# Editing a nanobody against a DUF1844 protein

The starting design is a 122-residue nanobody (VHH) that sits across helices and a loop of a DUF1844 domain-containing protein from a candidate division NC10 bacterium. All structures and outcomes here come from computation; nothing has been measured experimentally.

Target sequence: MPEEPKGGGGTEQAGEAGPADFSQFVLMLASAALIHLGALADPTGRGIEQDPEQARRTIDILTLLQAKTAGNLSPDEAALLERLLHDLRMRYLKAIGHLKGTPP

Starting nanobody: QVQLQESGGGLVQAGGSLRLSCAVSGSISGVVIVGWYRQAPGKQREFVASILNGVNTFYRDSVKGRFTISRDNAKNTVYLQMNSLKPEDTAVYYCNAHELVLEGGLTVKEYWGQGTQVTVSS

Numbering is sequential along each chain, with no antibody scheme. The nanobody's F47, S50 and F58 meet the target loop around P43, while its V32, I33, H98 and V108 gather around target L40. In CDR2, L52 and N53 face the helix bearing target M28, S31 and I35. CDR3 reaches target L34 and a second helix carrying L80, L84 and D87.

Every edit is in the nanobody, and each design is compared with the parent sequence, the best one so far.

## S50D

Does S50D make this nanobody a weaker binder?

Prediction: Yes, much weaker. In CDR2, S50 hydrogen-bonds to the backbone of target P43; with aspartate, no reliable binding pose emerges. A carboxylate cannot donate a hydrogen bond to a backbone carbonyl, and its charge is probably costly to bury. S50 stays.

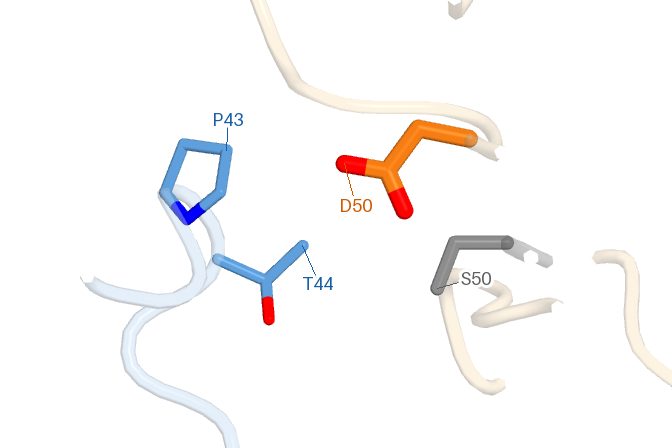
S50D beside target P43 and T44, with the old side chain gray, the new one orange and target residues blue. The close-ups each come from a single predicted structure, whose polar contacts are dashed; the text goes by what most predictions agree on, which may be fewer bonds.

## I28S/F58H

Should I expect I28S/F58H to boost binding?

Prediction: No, expect a decline. CDR1 position 28 makes no lasting target contact before or after. In CDR2, H58 lies against target P43 and T44 as F58 does, and nanobody S50 gains packing on that proline. The smaller, more polar ring may fit less well, but the edits are not separated. Both are dropped.

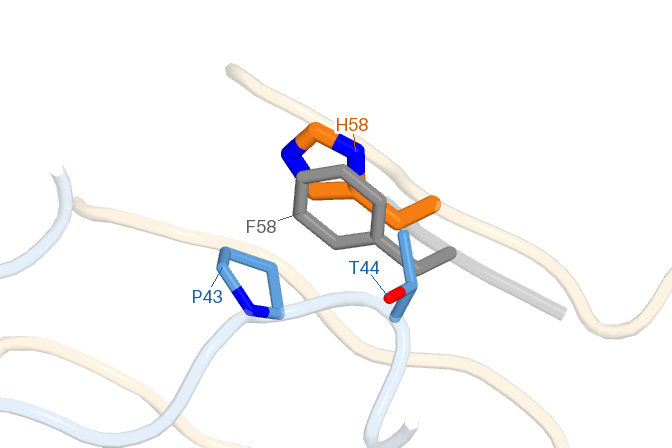
F58H with target P43 and T44.

## L52F

If I introduce L52F, does binding go down?

Prediction: No, it goes up. CDR2's L52 rests on target I35. Phenylalanine keeps that contact and adds target S31 and P43 as the pose shifts. The broader ring plausibly bridges helix and loop, covering more nonpolar surface. L52F enters the parent sequence.

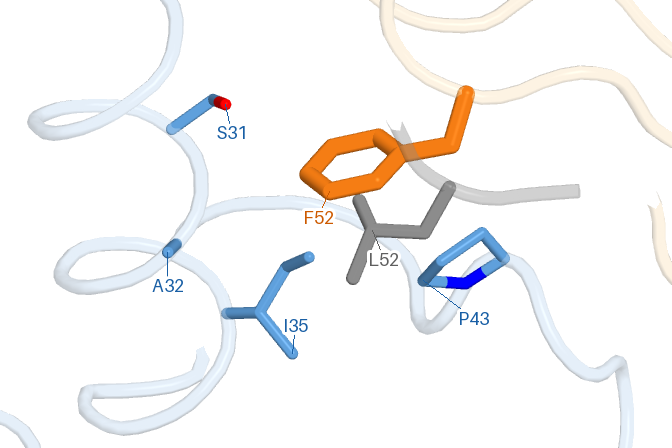
L52F with target S31, A32, I35 and P43.

## I33R/N53S

Can you say whether I33R/N53S raises binding?

Prediction: It doesn't; it lowers it. CDR1's I33 packs against target L40 and P43, which arginine only grazes. N53 rests on target M28 and hydrogen-bonds to target S31, whereas serine merely brushes M28. The nanobody shifts, losing its V32 contact with target L40, its F47 contact with target G45 and its S50 hydrogen bond. A long, charged side chain may suit this nonpolar patch poorly, though either edit could contribute. Neither is kept.

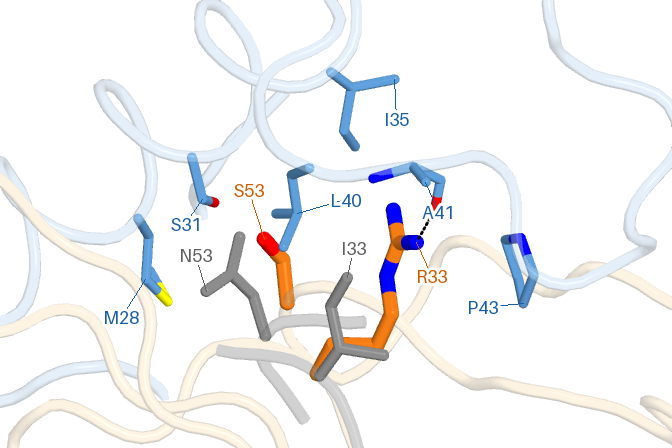
I33R/N53S with target M28, S31, I35, L40, A41 and P43.

## F58A

Might F58A weaken binding?

Prediction: Yes, greatly. F58 covers target P43 and T44, and the alanine design has no dependable pose. Aromatic rings stack well against proline, and a methyl group probably cannot replace that surface. F58 stays.

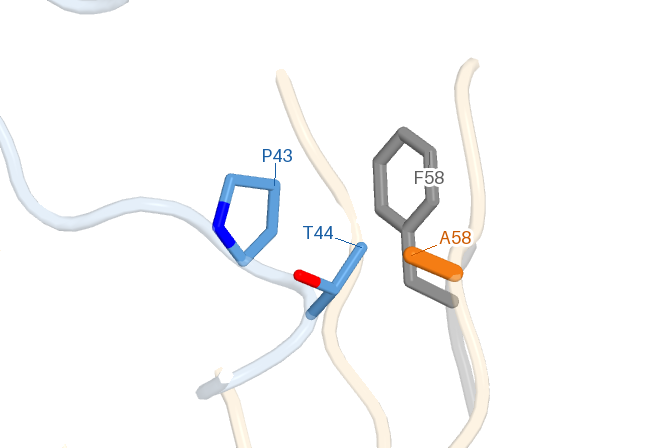
F58A with target P43 and T44.

## L100M

Should I expect a boost from L100M?

Prediction: No, expect little change. CDR3's L100 nestles against target L27, S31 and L34. Methionine keeps these and adds target A30, while nanobody F52 picks up target A32. A flexible hydrophobic chain seems to serve about as well as leucine, despite the extra contacts. The parent sequence keeps L100.

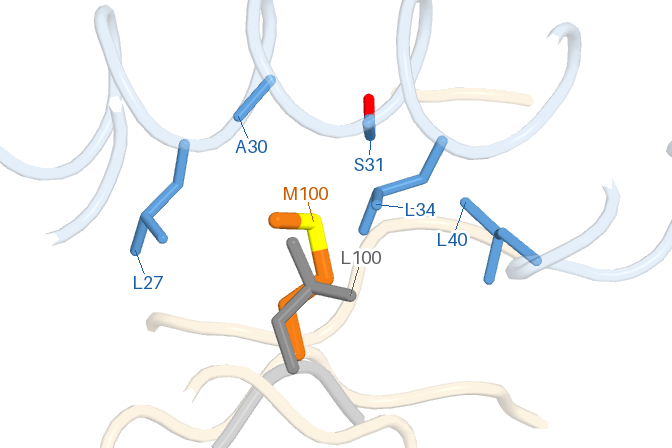
L100M with target L27, A30, S31, L34 and L40.

## F58N

So if I introduce F58N, does binding go down?

Prediction: Yes, it drops sharply. F58 gives the target's P43 and T44 a flat, nonpolar face; with asparagine, the nanobody finds no convincing placement. Together with the alanine result, this suggests the position needs a large ring. The edit is discarded.

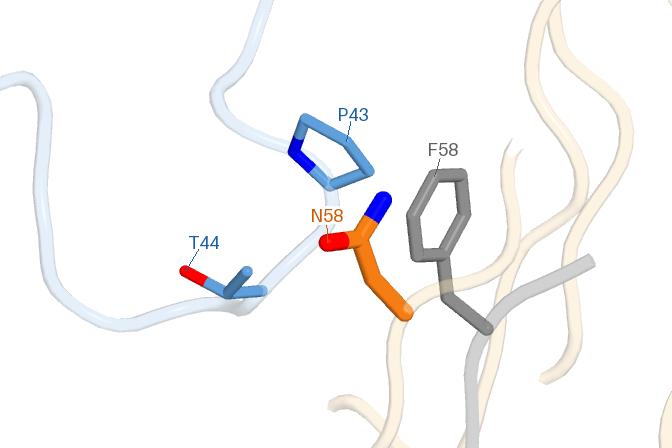
F58N with target P43 and T44.

## L106N

Does L106N raise binding?

Prediction: It doesn't; it lowers it greatly. CDR3's L106 packs against target L34, L84, D87 and L88, and its backbone hydrogen-bonds to target D87 and R91. Asparagine holds no stable contact, and the pose moves so that nanobody T107 packs against and hydrogen-bonds to target D87. Leucine probably anchors CDR3 in this leucine-rich site, positioning its backbone too. L106 stays.

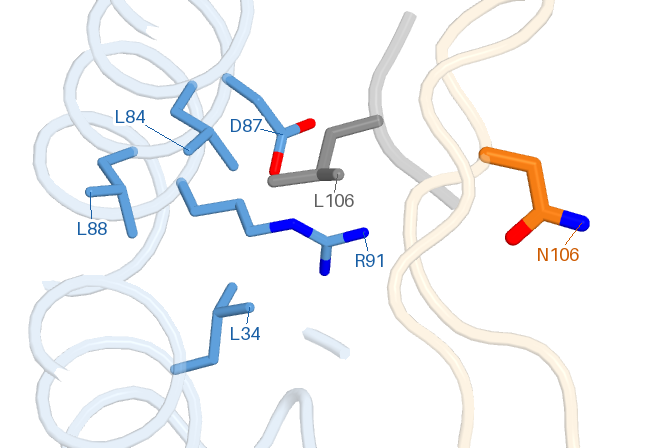
L106N with target L34, L84, D87, L88 and R91.

## I28L/S29K

Would I28L/S29K make this a weaker binder?

Prediction: Not weaker; stronger, in fact. Position 28 has no persistent target contact either way. Its CDR1 neighbor goes from brushing target L27 as serine to brushing target Q24 as lysine. These faint contacts do not explain the gain, and neither edit can be credited alone. Both join L52F in the parent sequence.

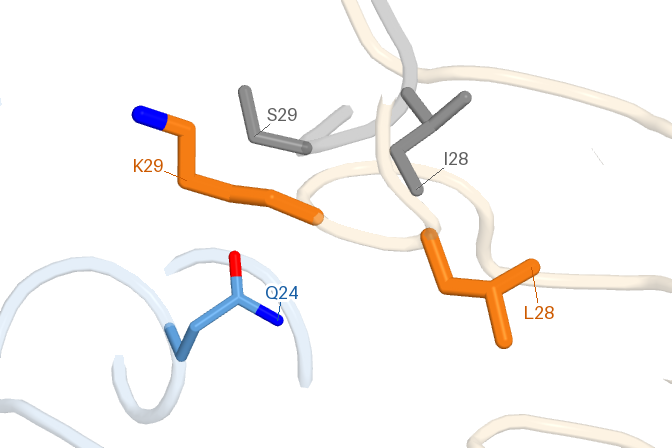
I28L/S29K with target Q24.

## H98Y

Is H98Y likely to boost binding?

Prediction: Yes, a boost is likely. At CDR3 position 98, histidine and tyrosine both lie against target L40 and A41. Nanobody V108 loses its packing on that leucine. The larger ring may cover the patch more fully, although the contact partners alone do not show why it helps. H98Y is carried forward.

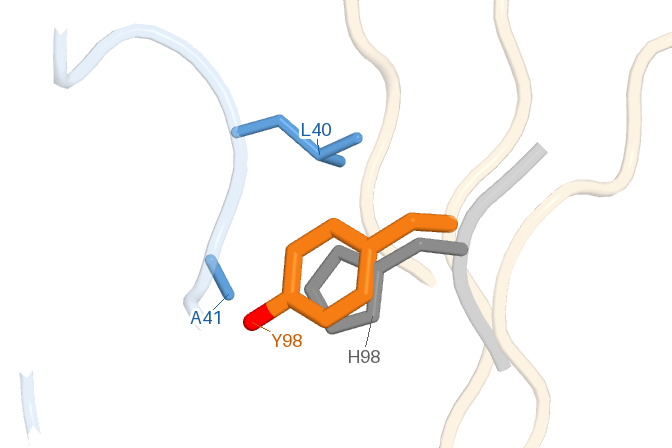
H98Y with target L40 and A41.

## I33Q/E103R

If I introduce I33Q/E103R, does binding fall?

Prediction: No, it holds about steady. Glutamine keeps I33's packing on target P43 but gives up target L40. CDR3's E103 only skims target R83, and arginine there has no regular contact. Both positions appear to have some latitude, unless opposing effects cancel. The parent sequence is unchanged.

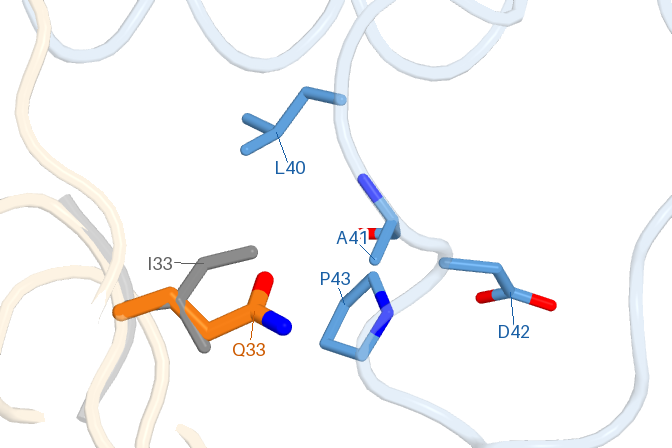
I33Q with target L40, A41, D42 and P43.

## S50L

Can you say whether S50L raises binding?

Prediction: It doesn't; it lowers it severely. Leucine removes the hydroxyl that bonds to the target's P43 backbone, and no trustworthy pose results. Since both a charged and a hydrophobic replacement fare badly, this site probably needs a small hydrogen-bond donor. S50 stays.

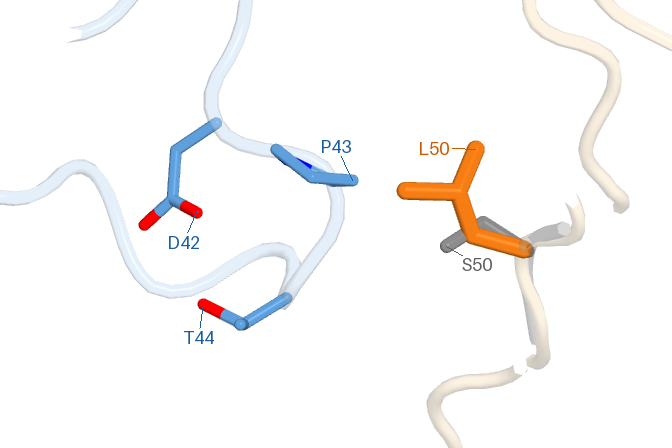
S50L laid onto the parent sequence's pose, with target D42, P43 and T44.

## G104S

Might G104S leave the nanobody a weaker binder?

Prediction: Not weaker, just about equivalent. Glycine and serine at this CDR3 position both make only glancing contact with target R83. A small polar addition at the edge of the interface apparently costs and gains little. The edit is not kept.

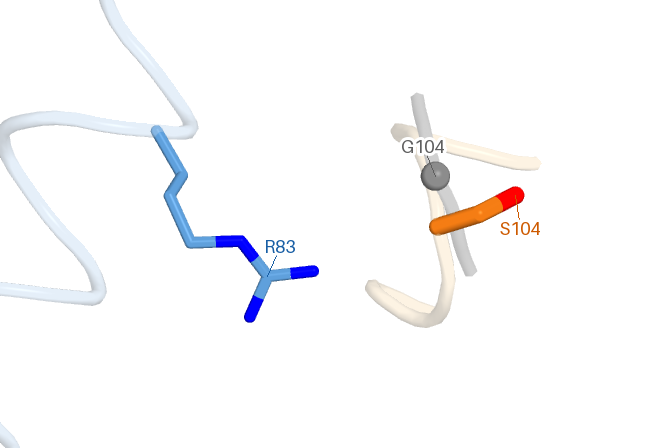
G104S with target R83.

## N53L/E103W

Should I expect N53L/E103W to improve binding?

Prediction: No, expect a decline. Leucine preserves N53's packing on target M28 but cannot hydrogen-bond to target S31. Tryptophan loses E103's faint contact with target R83 and finds no steady partner. The missing bond may matter, as may an exposed hydrophobic ring, but the pair cannot be disentangled. Both are dropped.

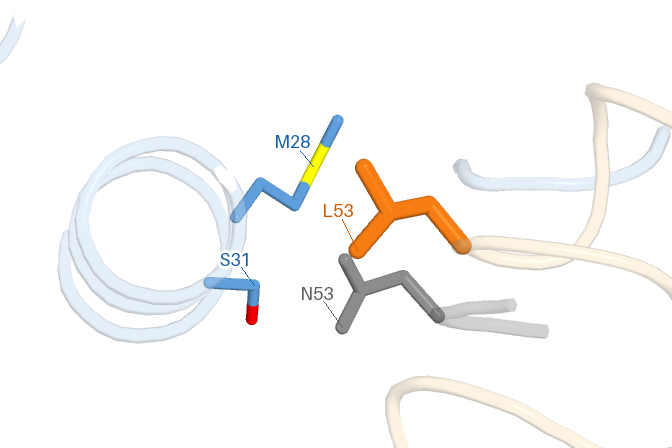
N53L with target M28 and S31.

## I33Q/N53S

So with I33Q/N53S, does binding go down?

Prediction: No, it stays roughly level. Q33 keeps packing on target P43 and trades target L40 for a hydrogen bond to the target's A41 backbone. S53 retains target M28 without the bond to target S31, and nanobody V32 loses target L40. The N53 bond thus seems dispensable here. This also points toward arginine as the problem in I33R/N53S, although the parent sequence differs. Neither edit is kept.

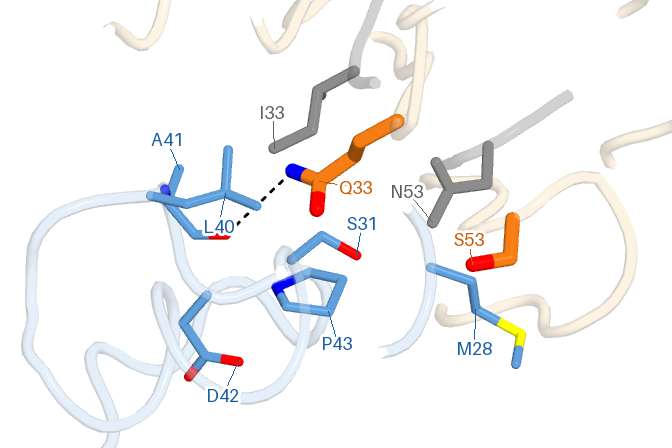
I33Q/N53S with target M28, S31, L40, A41, D42 and P43.

## V108I

Does V108I raise binding?

Prediction: It doesn't; binding is essentially flat. CDR3's V108 lightly touches target L34, A39 and L40, while the longer isoleucine packs against A39 and L40. That closer fit may add little because nanobody Y98 already covers target L40. V108 stays.

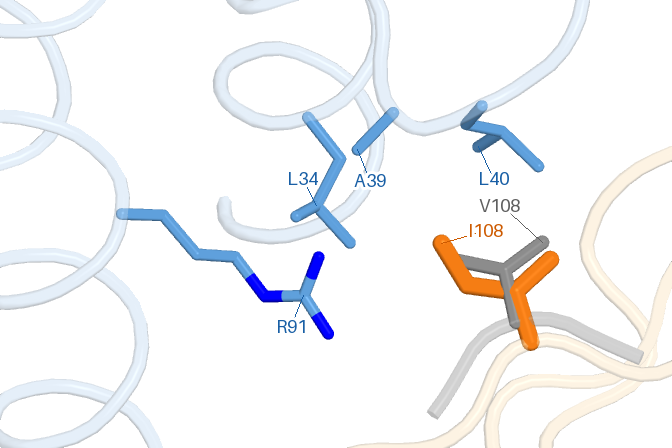
V108I with target L34, A39, L40 and R91.

## G30F/E103R

Would G30F/E103R weaken binding?

Prediction: Not weaker, just comparable. In CDR1, phenylalanine packs on target L27, which glycine only skims; R103 grazes target R83 as glutamate does. Nanobody K29 gains a backbone hydrogen bond to target Q24. However, nanobody N53 loses its bond to target S31, and nanobody L100 loses target L27 and S31. Gains and losses plausibly offset each other. The parent sequence stands.

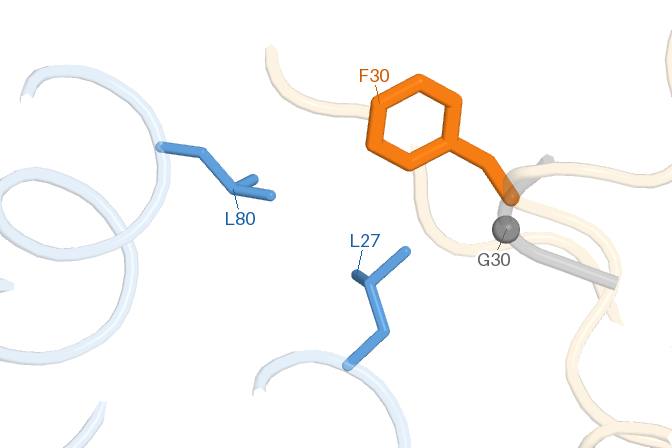
G30F with target L27 and L80.

## L100Y

Should I expect L100Y to boost binding?

Prediction: No, expect a steep decline. L100 fits against target L27, S31 and L34, but the tyrosine design yields no credible pose. Given that methionine is tolerated, the site probably accepts a pliable nonpolar chain and lacks room for a rigid ring with a hydroxyl. L100 stays.

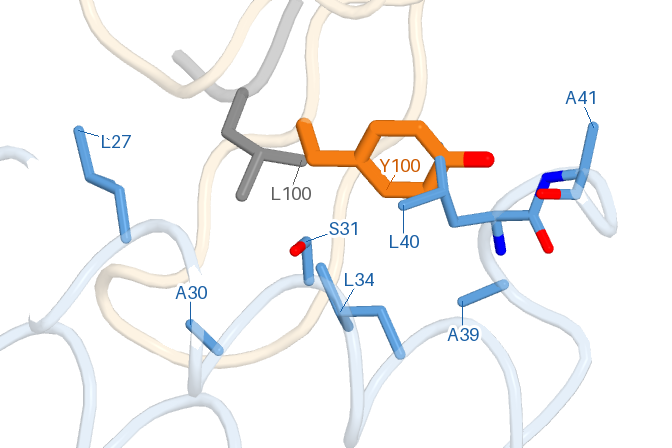
L100Y laid onto the parent sequence's pose, with target L27, A30, S31, L34, A39, L40 and A41.

## The resulting design

The best design carries I28L/S29K/L52F/H98Y and is predicted to bind far better than the starting nanobody, with moderate confidence in its interface.

Final sequence: QVQLQESGGGLVQAGGSLRLSCAVSGSLKGVVIVGWYRQAPGKQREFVASIFNGVNTFYRDSVKGRFTISRDNAKNTVYLQMNSLKPEDTAVYYCNAYELVLEGGLTVKEYWGQGTQVTVSS

In its modelled complex, nanobody K29 forms a salt bridge with target D21, a possible reason for the I28L/S29K gain. The framework residue D61 forms another with target R46.

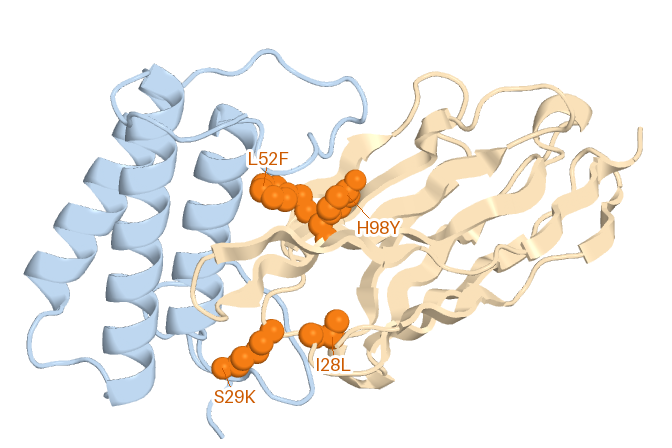
The whole final complex, with the target pale blue, the nanobody pale orange and side chains that differ from the start as orange spheres.

## What this target wants

The predictions favor a nanobody that encloses the target's loop from L40 to T44. Against target P43, they call for small, hydrogen-bonding serine at nanobody position 50 and phenylalanine at 58 and 52, the latter also reaching the helix. Over target L40 and A41, tyrosine at 98 is preferred to histidine.

On the helices, they favor nonpolar side chains of moderate size: leucine or methionine at 100, and leucine at 106, whose backbone also bonds to target D87 and R91. Leucine at 28 and lysine at 29 are favored as a pair. Positions 33, 53, 103, 104 and 108 tolerate some edits, but extra contacts do not reliably improve predicted binding.

The edits that the predictions most strongly disfavor are aspartate or leucine at 50, alanine or asparagine at 58, tyrosine at 100 and asparagine at 106. I28S/F58H, I33R/N53S and N53L/E103W are also best avoided, though each is judged only as a pair.